# Mutational analysis of a minibinder against YafY

The target was the putative DNA-binding transcriptional regulator YafY.

Target sequence: MNRIDRLYALVEELRAAGPRGRTARQLAGHFEVSVRTVERDLSALGQAGVPLTTKQGRTGGYMLDRSMSLPPLNFTPREAAAVAVALSRSNHVLFTRDARSALQKIMSAMPERALEEARTAAAKVRLLVQPVPDPDTEIAETIWRAVHDNHVLRIGYLDVGGIQTEREIEPQHIVVGPNGSYLTAWCHLRQDDRVFRMDRISRAERVPSLPRPPRATRELKVDGHDTKLPESALRPEDLLPNTDIGVSRTPGTVSAARRSGG

Starting binder sequence: PLIFEIPIAEFDIDDDDVDDFVERLRDSLQDIVEDEDPNATVDVELLDDGTLRITGDVDQQLFDIFKIYLRLFRNRFLDELAQ

Predicted structure:
């Protein structure tokens, strides 16, 4: 096995080993080379940007740092189509750049035949949407970053008569409704919480300052009959029927035991 | 005109304070609409079954703003009663 082939095989062996990793001695035995050869190869992989981590302590070893990327994922054509349809249901410009980036990654992970099947499936769906006033794309991106990073914004705001006023705000939440998008924020001009129509924000600039801790809001109930929290879709228990029943096991442990729901 | 209804029970208001709460809510919502449209009006009515009926001569987006205040900032209306 030449060195280039061995370098690829080393990465795949460490990927298969997972968080347990491998020692240089284990790798040397597997590839039938010296320990010194493996150590040189691993050093070269590290210099080339492969995210290797070494264990400190009495056992030692090497592993891939999985915190920097996802493992390979498979998507069925129906899964890809469902994601495309879900992303298409909104006619708001918010999150468009990140959503398109995520969808592009999904499409790049699919073989061409599967991707064509996904397009065929998605083409069978039509969406009736109501046009709503949207903010400018660059303003929306500036607001999204400020909400995420807790930055103070200076905004220009238009009233119904087209008169612009200026204020500094501390963004809190983005609210996406059927008729438009809104920004909740602490308003420095008012010294109070305020709701802004995002389509009336004519300018948005980050104020050069350190990020501030979020202000505490005194909301009693957010998730209700007419309000949804997208964060709830990221909870694994909401993906399985009867998730309050039993405990699942991973390989090498006991199978899931379930609590009876009744 | 647009109509939004919410049970007054969601605010946990003492019976003795209900009329004052309704009037303060109307005034607060009217102040909010004047920031966006000085010609818009809002009214708040407590129905016999405990439903707050909020009606407004406002567009849909301004009505969305009412819902956001009532859902995300409702405690500020309660704090006014405590003072």
């Amino acid at each position: 096995m030449n060195r280039i082939d061995r370098l690829y095989a080393l990465v795949e062996e460490l990927r298969a080993a997972g968080p347990r990793g491998r020692t240089a001695r284990q790798l040397a035995g597997h590839f039938e080379v010296s320990v010194r050869t493996v150590e040189r190869d691993l050093s070269a992989l590290g210099q080339a940007g492969v995210p290797l981590t070494t264990k400190q302590g009495r056992t030692g070893g090497y592993m891939l740092d999985r915190s920097m990327s996802l493992p390979p994922l498979n998507f069925t054509p129906r899964e890809a189509a469902a994601v495309a349809v879900a992303l298409s249901r909104s006619n708001h410009v918010l999150f468009t750049r990140d959503a398109r980036s995520a969808l592009q990654k999904i499409m790049s992970a699919m073989p061409e035949r599967a991707l064509e099947e996904a397009r065929t499936a998605a083409a069978k769906v039509r969406l009736l949407v109501q046009p709503v006033p949207d903010p400018d794309t660059e303003i929306a991106e500036t607001i999204w970053r400020a909400v995420h990073d807790n930055h103070v914004l200076r905004i220009g705001y238009l009233d119904v008569g087209g008169i612009q006023t200026e204020r500094e705000i501390e963004p809190q939440h983005i609210v996406v409704g059927p008729n438009g998008s809104y920004l909740t924020a602490w308003c420095h001009l008012r010294q109070d919480d305020r709701v802004f129509r995002m389509d009336r924000i004519s300018r948005a600039e980050r104020v050069p300052s350190l990020p501030r801790p979020p202000r505490a809001t005194r909301e009693l109930k957010v998730d209700g009959h007419d309000t949804k929290l997208p964060e709830s879709a990221l909870r694994p228990e909401d993906l399985l029927p009867n998730t309050d029943i039993g405990v699942s096991r991973t390989p090498g442990t006991v199978s899931a035991a379930r609590r009876s729901g009744g | 005109p647009l109509i939004f209804e919410i049970p007054i029970a969601e605010f946990d208001i003492d019976d003795d304070d209900v009329d004052d709460f309704v009037e303060r809510l109307r005034d607060s919502l009217q102040d909010i609409v004047e920031d966006e449209d000085p010609n818009a009006t809002v009214d708040v009515e407590l129905l016999d079954d405990g439903t707050l009926r909020i009606t407004g001569d406002v567009d849909q987006q301004l009505f969305d703003i009412f819902k956001i205040y009532l859902r995300l900032f409702r405690n500020r209306f309660l704090d006014e009663l405590a003072q």

Every structure described here, and every gain, loss or absence of change in binding, was estimated by computation rather than measured.

## 1. D35Q

Evaluation of D35Q suggested essentially unchanged binding, and the starting design remained the baseline. Asp35, in the binder's first helix, had formed a salt bridge with target Arg190 and rested against Arg194. In a shifted pose, the neutral glutamine hydrogen-bonded to target Arg167 and Arg190, apparently an adequate substitute for the charge pair.

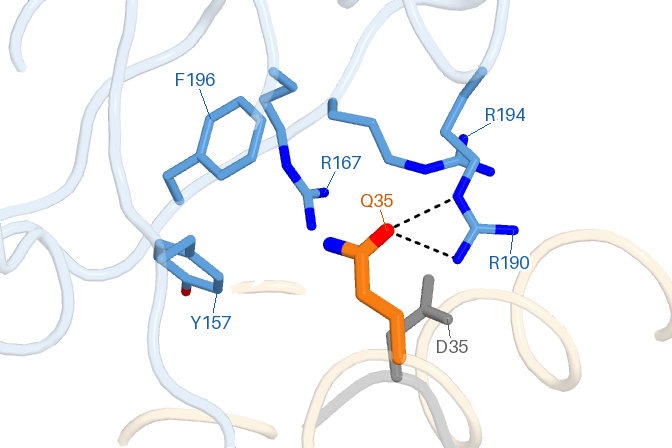
D35Q beside target Arg167, Arg190 and Arg194, with the old side chain in gray, the new one in orange and target residues in blue. Dashes in these pictures mark polar contacts in a single prediction; the text follows the consensus of the predictions, so the two can differ.

## 2. I68F

With I68F, predicted binding deteriorated sharply relative to the baseline. Ile68, in the binder's second helix, had nestled against target Val175, Tyr182 and Val195. The variant could not be placed reliably on the target, so its contacts were unknown, but a rigid aromatic ring may have been too bulky for this hydrophobic patch.

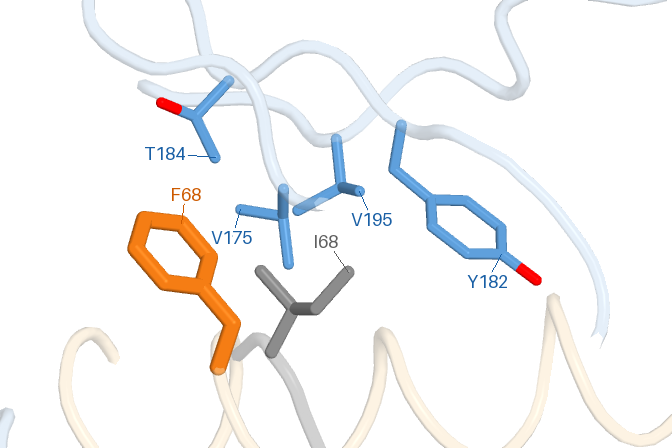
I68F overlaid on the earlier pose, near target Val175, Tyr182 and Val195.

## 3. F4Y

For this binder, F4Y was predicted to be roughly neutral and was not retained. Phe4, in the first strand, had made no consistent contact with the target. The added hydroxyl hydrogen-bonded to target Asp226, while binder Asp35, Gln61 and Tyr69 lost some packing. An exposed hydrogen bond often adds little because water competes for both partners.

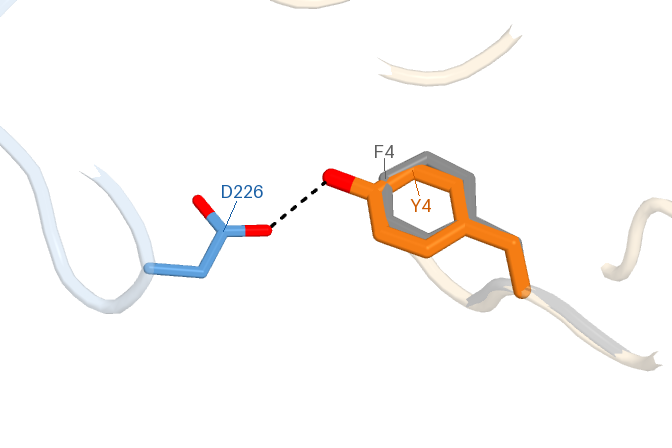
F4Y near target Asp226, with the old binder overlaid on the new pose.

## 4. F73D

According to the model, F73D lowered binding relative to the baseline. Phe73, in the second helix, had lain against target Thr184, Asp193 and Val195, whereas aspartate made no lasting contact. The mutation removed a broad nonpolar surface and introduced a negative charge near target Asp193, and either could account for the decline.

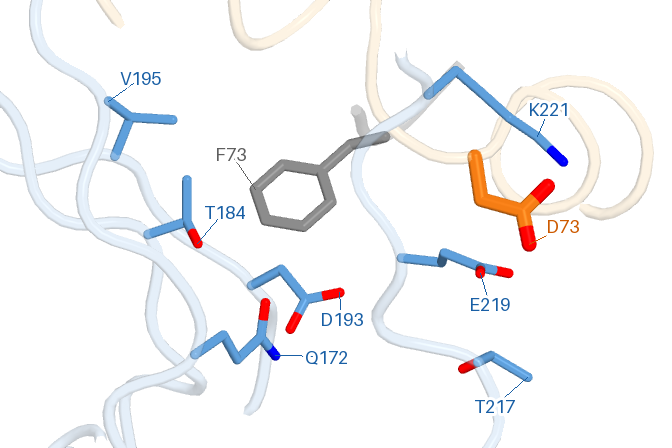
F73D with target Thr184, Asp193 and Val195.

## 5. Y69F

Y69F brought a large predicted loss of affinity. Tyr69, also in the second helix, had packed against target Arg194 and Val195 and hydrogen-bonded to the backbone of Val195. No dependable binding pose emerged for the variant. Because phenylalanine differs only in lacking the hydroxyl, that group's hydrogen bond probably helped anchor the helix.

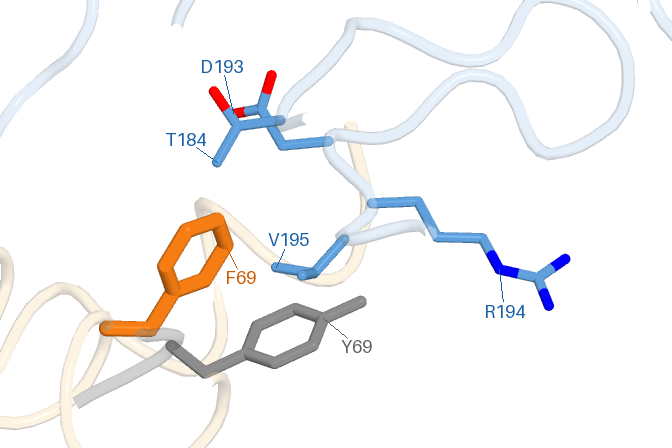
Y69F overlaid on the earlier pose, near target Asp193, Arg194 and Val195.

## 6. I68K

In the case of I68K, computed binding became far worse, and the position of the binder was uncertain. Lysine would have brought a charged amine to the patch of target Val175, Tyr182 and Val195 that isoleucine had covered. Burying a charge is costly, although the phenylalanine result suggested that shape mattered here as well.

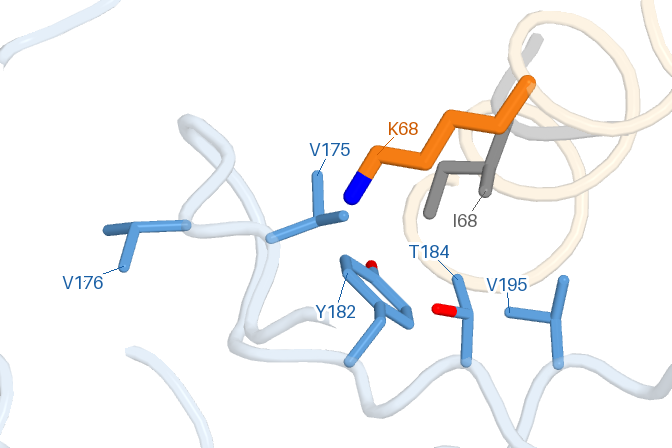
I68K overlaid on the earlier pose, near target Val175, Tyr182 and Val195.

## 7. E36A

Evaluation of E36A suggested much poorer binding. Glu36, in the binder's first helix, had formed salt bridges with target Arg194 and Arg200, packed against and hydrogen-bonded to Tyr157, and used its backbone to hydrogen-bond to Val160 and Arg200. Alanine could supply none of the polar side-chain interactions, which may explain why the complex was no longer modelled with confidence.

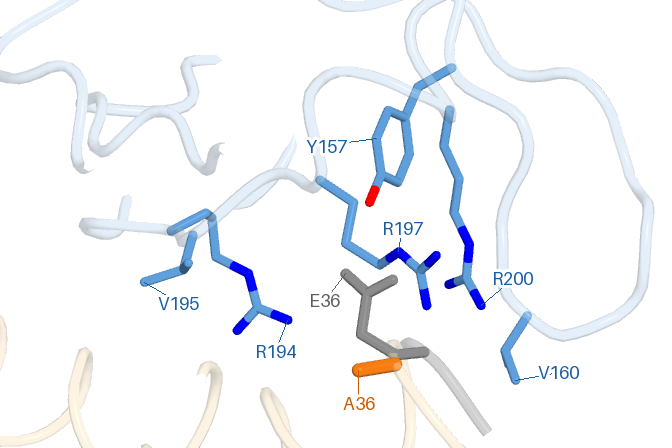
E36A with target Tyr157, Val160, Arg194 and Arg200.

## 8. E36V

With E36V, predicted binding fell far below the baseline, again without a reliable pose. Valine offered more nonpolar surface than alanine, but it could neither pair with the target arginines nor hydrogen-bond to the Tyr157 hydroxyl. Together, the two variants pointed to the carboxylate as the likely requirement.

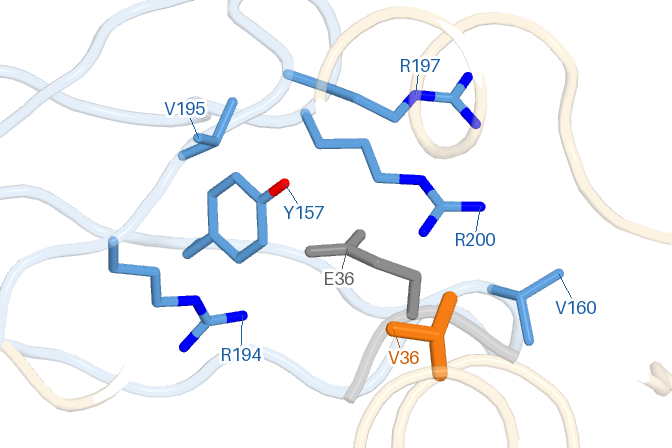
E36V overlaid on the earlier pose, near target Tyr157, Arg194 and Arg200.

## 9. I68M

For this binder, I68M was predicted to hinder binding severely and left the pose unresolved. Methionine is hydrophobic and close to isoleucine in volume, but it is longer and unbranched. Since aromatic, charged and flexible nonpolar replacements had all fared badly, the patch at target Val175, Tyr182 and Val195 appeared to favor isoleucine's compact, branched shape.

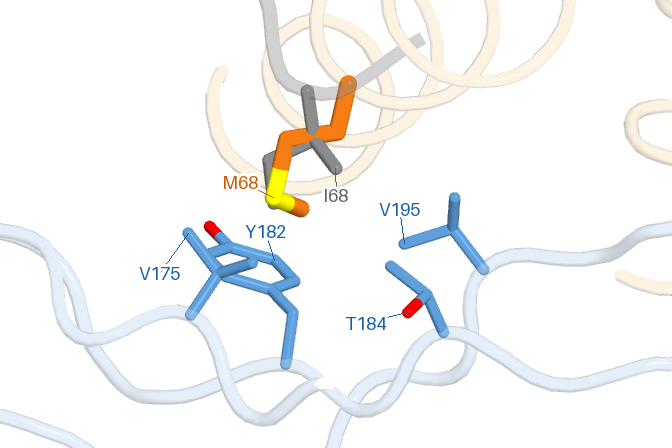
I68M with target Val175, Tyr182, Thr184 and Val195.

## 10. D64E

The model indicated that D64E weakened binding. Asp64, in the second helix, had packed against and hydrogen-bonded to target Asn179 and Tyr182. Glutamate kept these contacts and also reached Pro178 and the Asn179 backbone, but binder Gln60 lost its hydrogen bond to Asn179 and Gln61 its packing there. The longer side chain may have crowded its neighbors at this target loop.

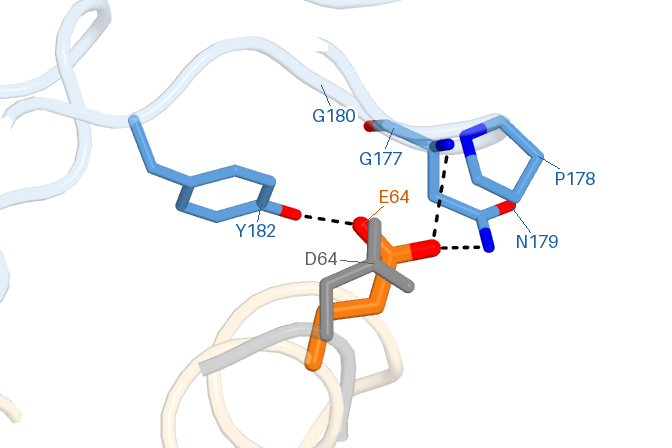
D64E with target Pro178, Asn179 and Tyr182.

## 11. Y69I

Y69I produced a steep drop in predicted affinity, and no trustworthy pose was obtained. Isoleucine lacked both the ring that had rested on target Arg194 and Val195 and the hydroxyl that had reached the Val195 backbone. As with Y69F, hydrophobic character alone seemed insufficient.

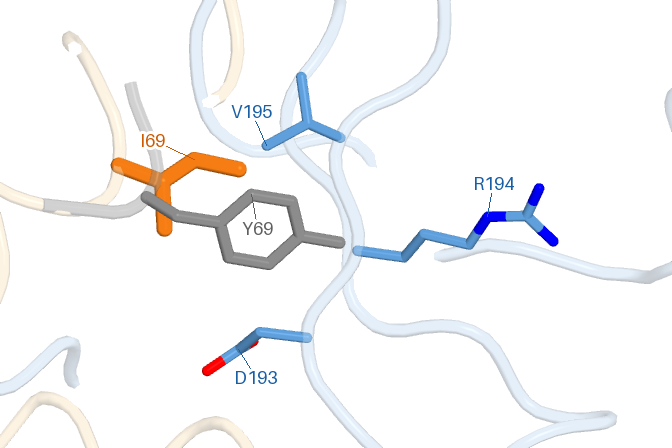
Y69I overlaid on the earlier pose, near target Asp193, Arg194 and Val195.

## 12. I65M

In the case of I65M, computed binding improved, and the variant became the new baseline. Met65, in the second helix, packed against the same target residues as isoleucine had: Tyr182, Val195 and Arg197. The pose shifted, however. Binder Asp35 gained a salt bridge with target Arg194 while Glu36 lost its own, Tyr69 hydrogen-bonded to Asp192, and Leu72 met Thr184. Binder Gln60 and Gln61 each gave up a contact. The flexible methionine may have let the helix settle more favorably, though its own contacts did not explain the gain.

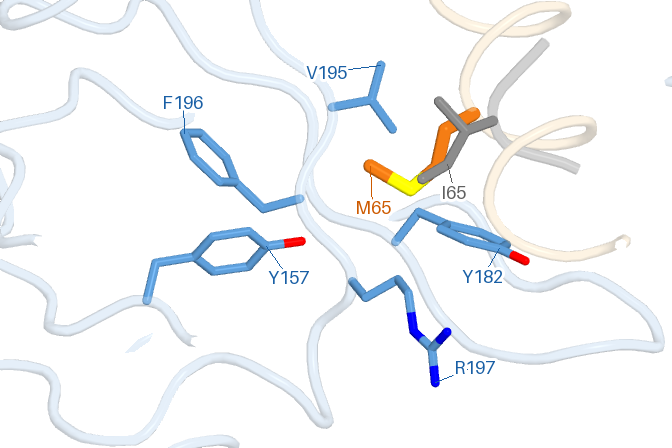
I65M with target Tyr182, Val195 and Arg197.

## 13. R71G

Evaluation of R71G suggested better binding, and it joined I65M in the baseline. Arg71, in the second helix, had packed against target Leu220 and hydrogen-bonded to the Lys221 backbone, whereas glycine only grazed these residues. As the pose shifted, binder Phe4 gained packing against target Asp223, Ile68 against Val222 and Leu78 against Arg218, although Arg76 lost its salt bridge with Asp192. Glycine usually destabilizes helices, but removing the long side chain may have let this target loop lie closer to the binder.

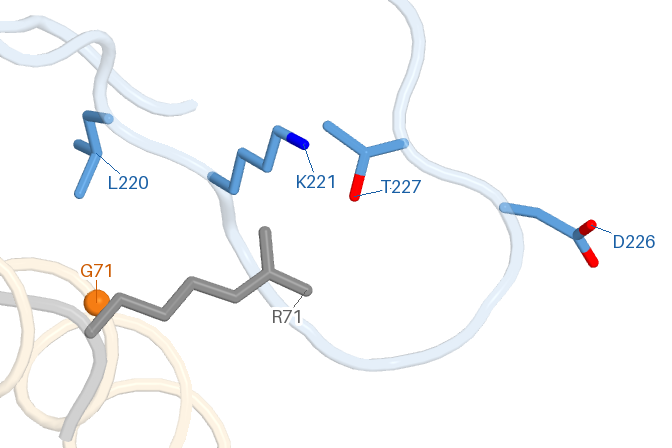
R71G with target Leu220 and Lys221.

## 14. D59E

With D59E, predicted binding stayed near the baseline, and the mutation was not kept. Asp59, in the loop preceding the second helix, had only brushed target Arg197 in the baseline pose. The longer glutamate formed salt bridges with Arg197 and Arg200, but binder Ile6 lost its packing against Asp223, and Gln61 its hydrogen bond to the Asn179 backbone. These changes may have offset one another.

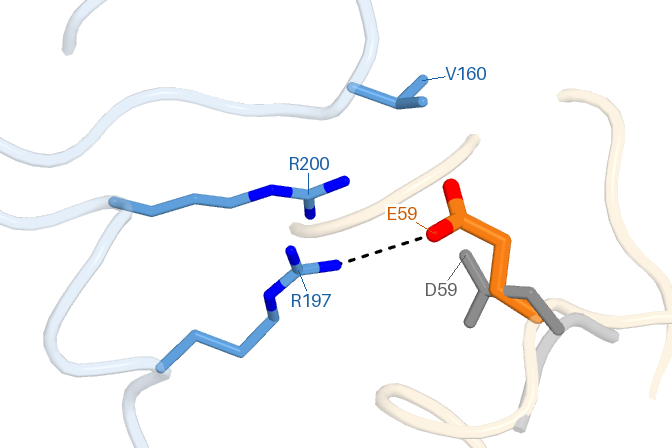
D59E with target Arg197 and Arg200.

## The final design and the preferences of the target

The best design carried I65M and R71G. It was predicted to bind far better than the starting design, with a confidently modelled interface.

Final binder sequence: PLIFEIPIAEFDIDDDDVDDFVERLRDSLQDIVEDEDPNATVDVELLDDGTLRITGDVDQQLFDMFKIYLGLFRNRFLDELAQ

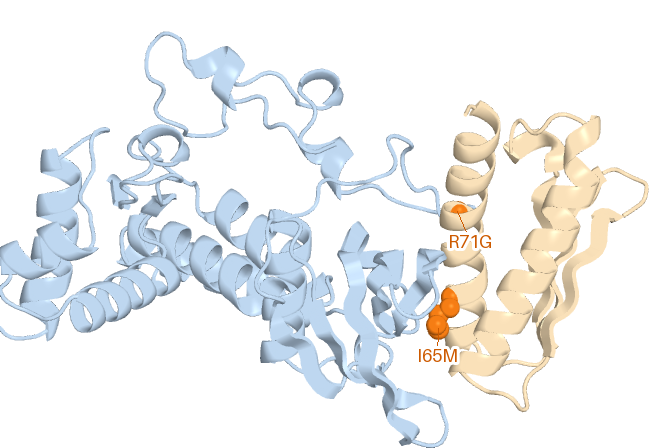
The final complex, with the target in pale blue, the binder in pale orange and the side chains of I65M and R71G as orange spheres.

The predictions favored a binder whose second helix covered target Val175, Tyr182 and Val195, with a branched isoleucine at position 68 and a flexible methionine at 65. Polar anchors accompanied this core: Glu36 against target Tyr157 and Arg200, the short Asp64 against Asn179 and Tyr182, and Tyr69, whose hydroxyl finally engaged Asp192. Glycine was preferred to arginine at position 71, beside the target loop containing Leu220. Phenylalanine was preferred to aspartate at 73, although it made no steady contact in the final pose.

Positions 4, 35 and 59 tolerated conservative changes, but their new polar contacts brought no predicted gain. The changes to avoid, by these predictions, were removing the carboxylate at 36 or the hydroxyl at 69, lengthening the acid at 64, placing an acid at 73, and altering the shape or charge of the side chain at 68.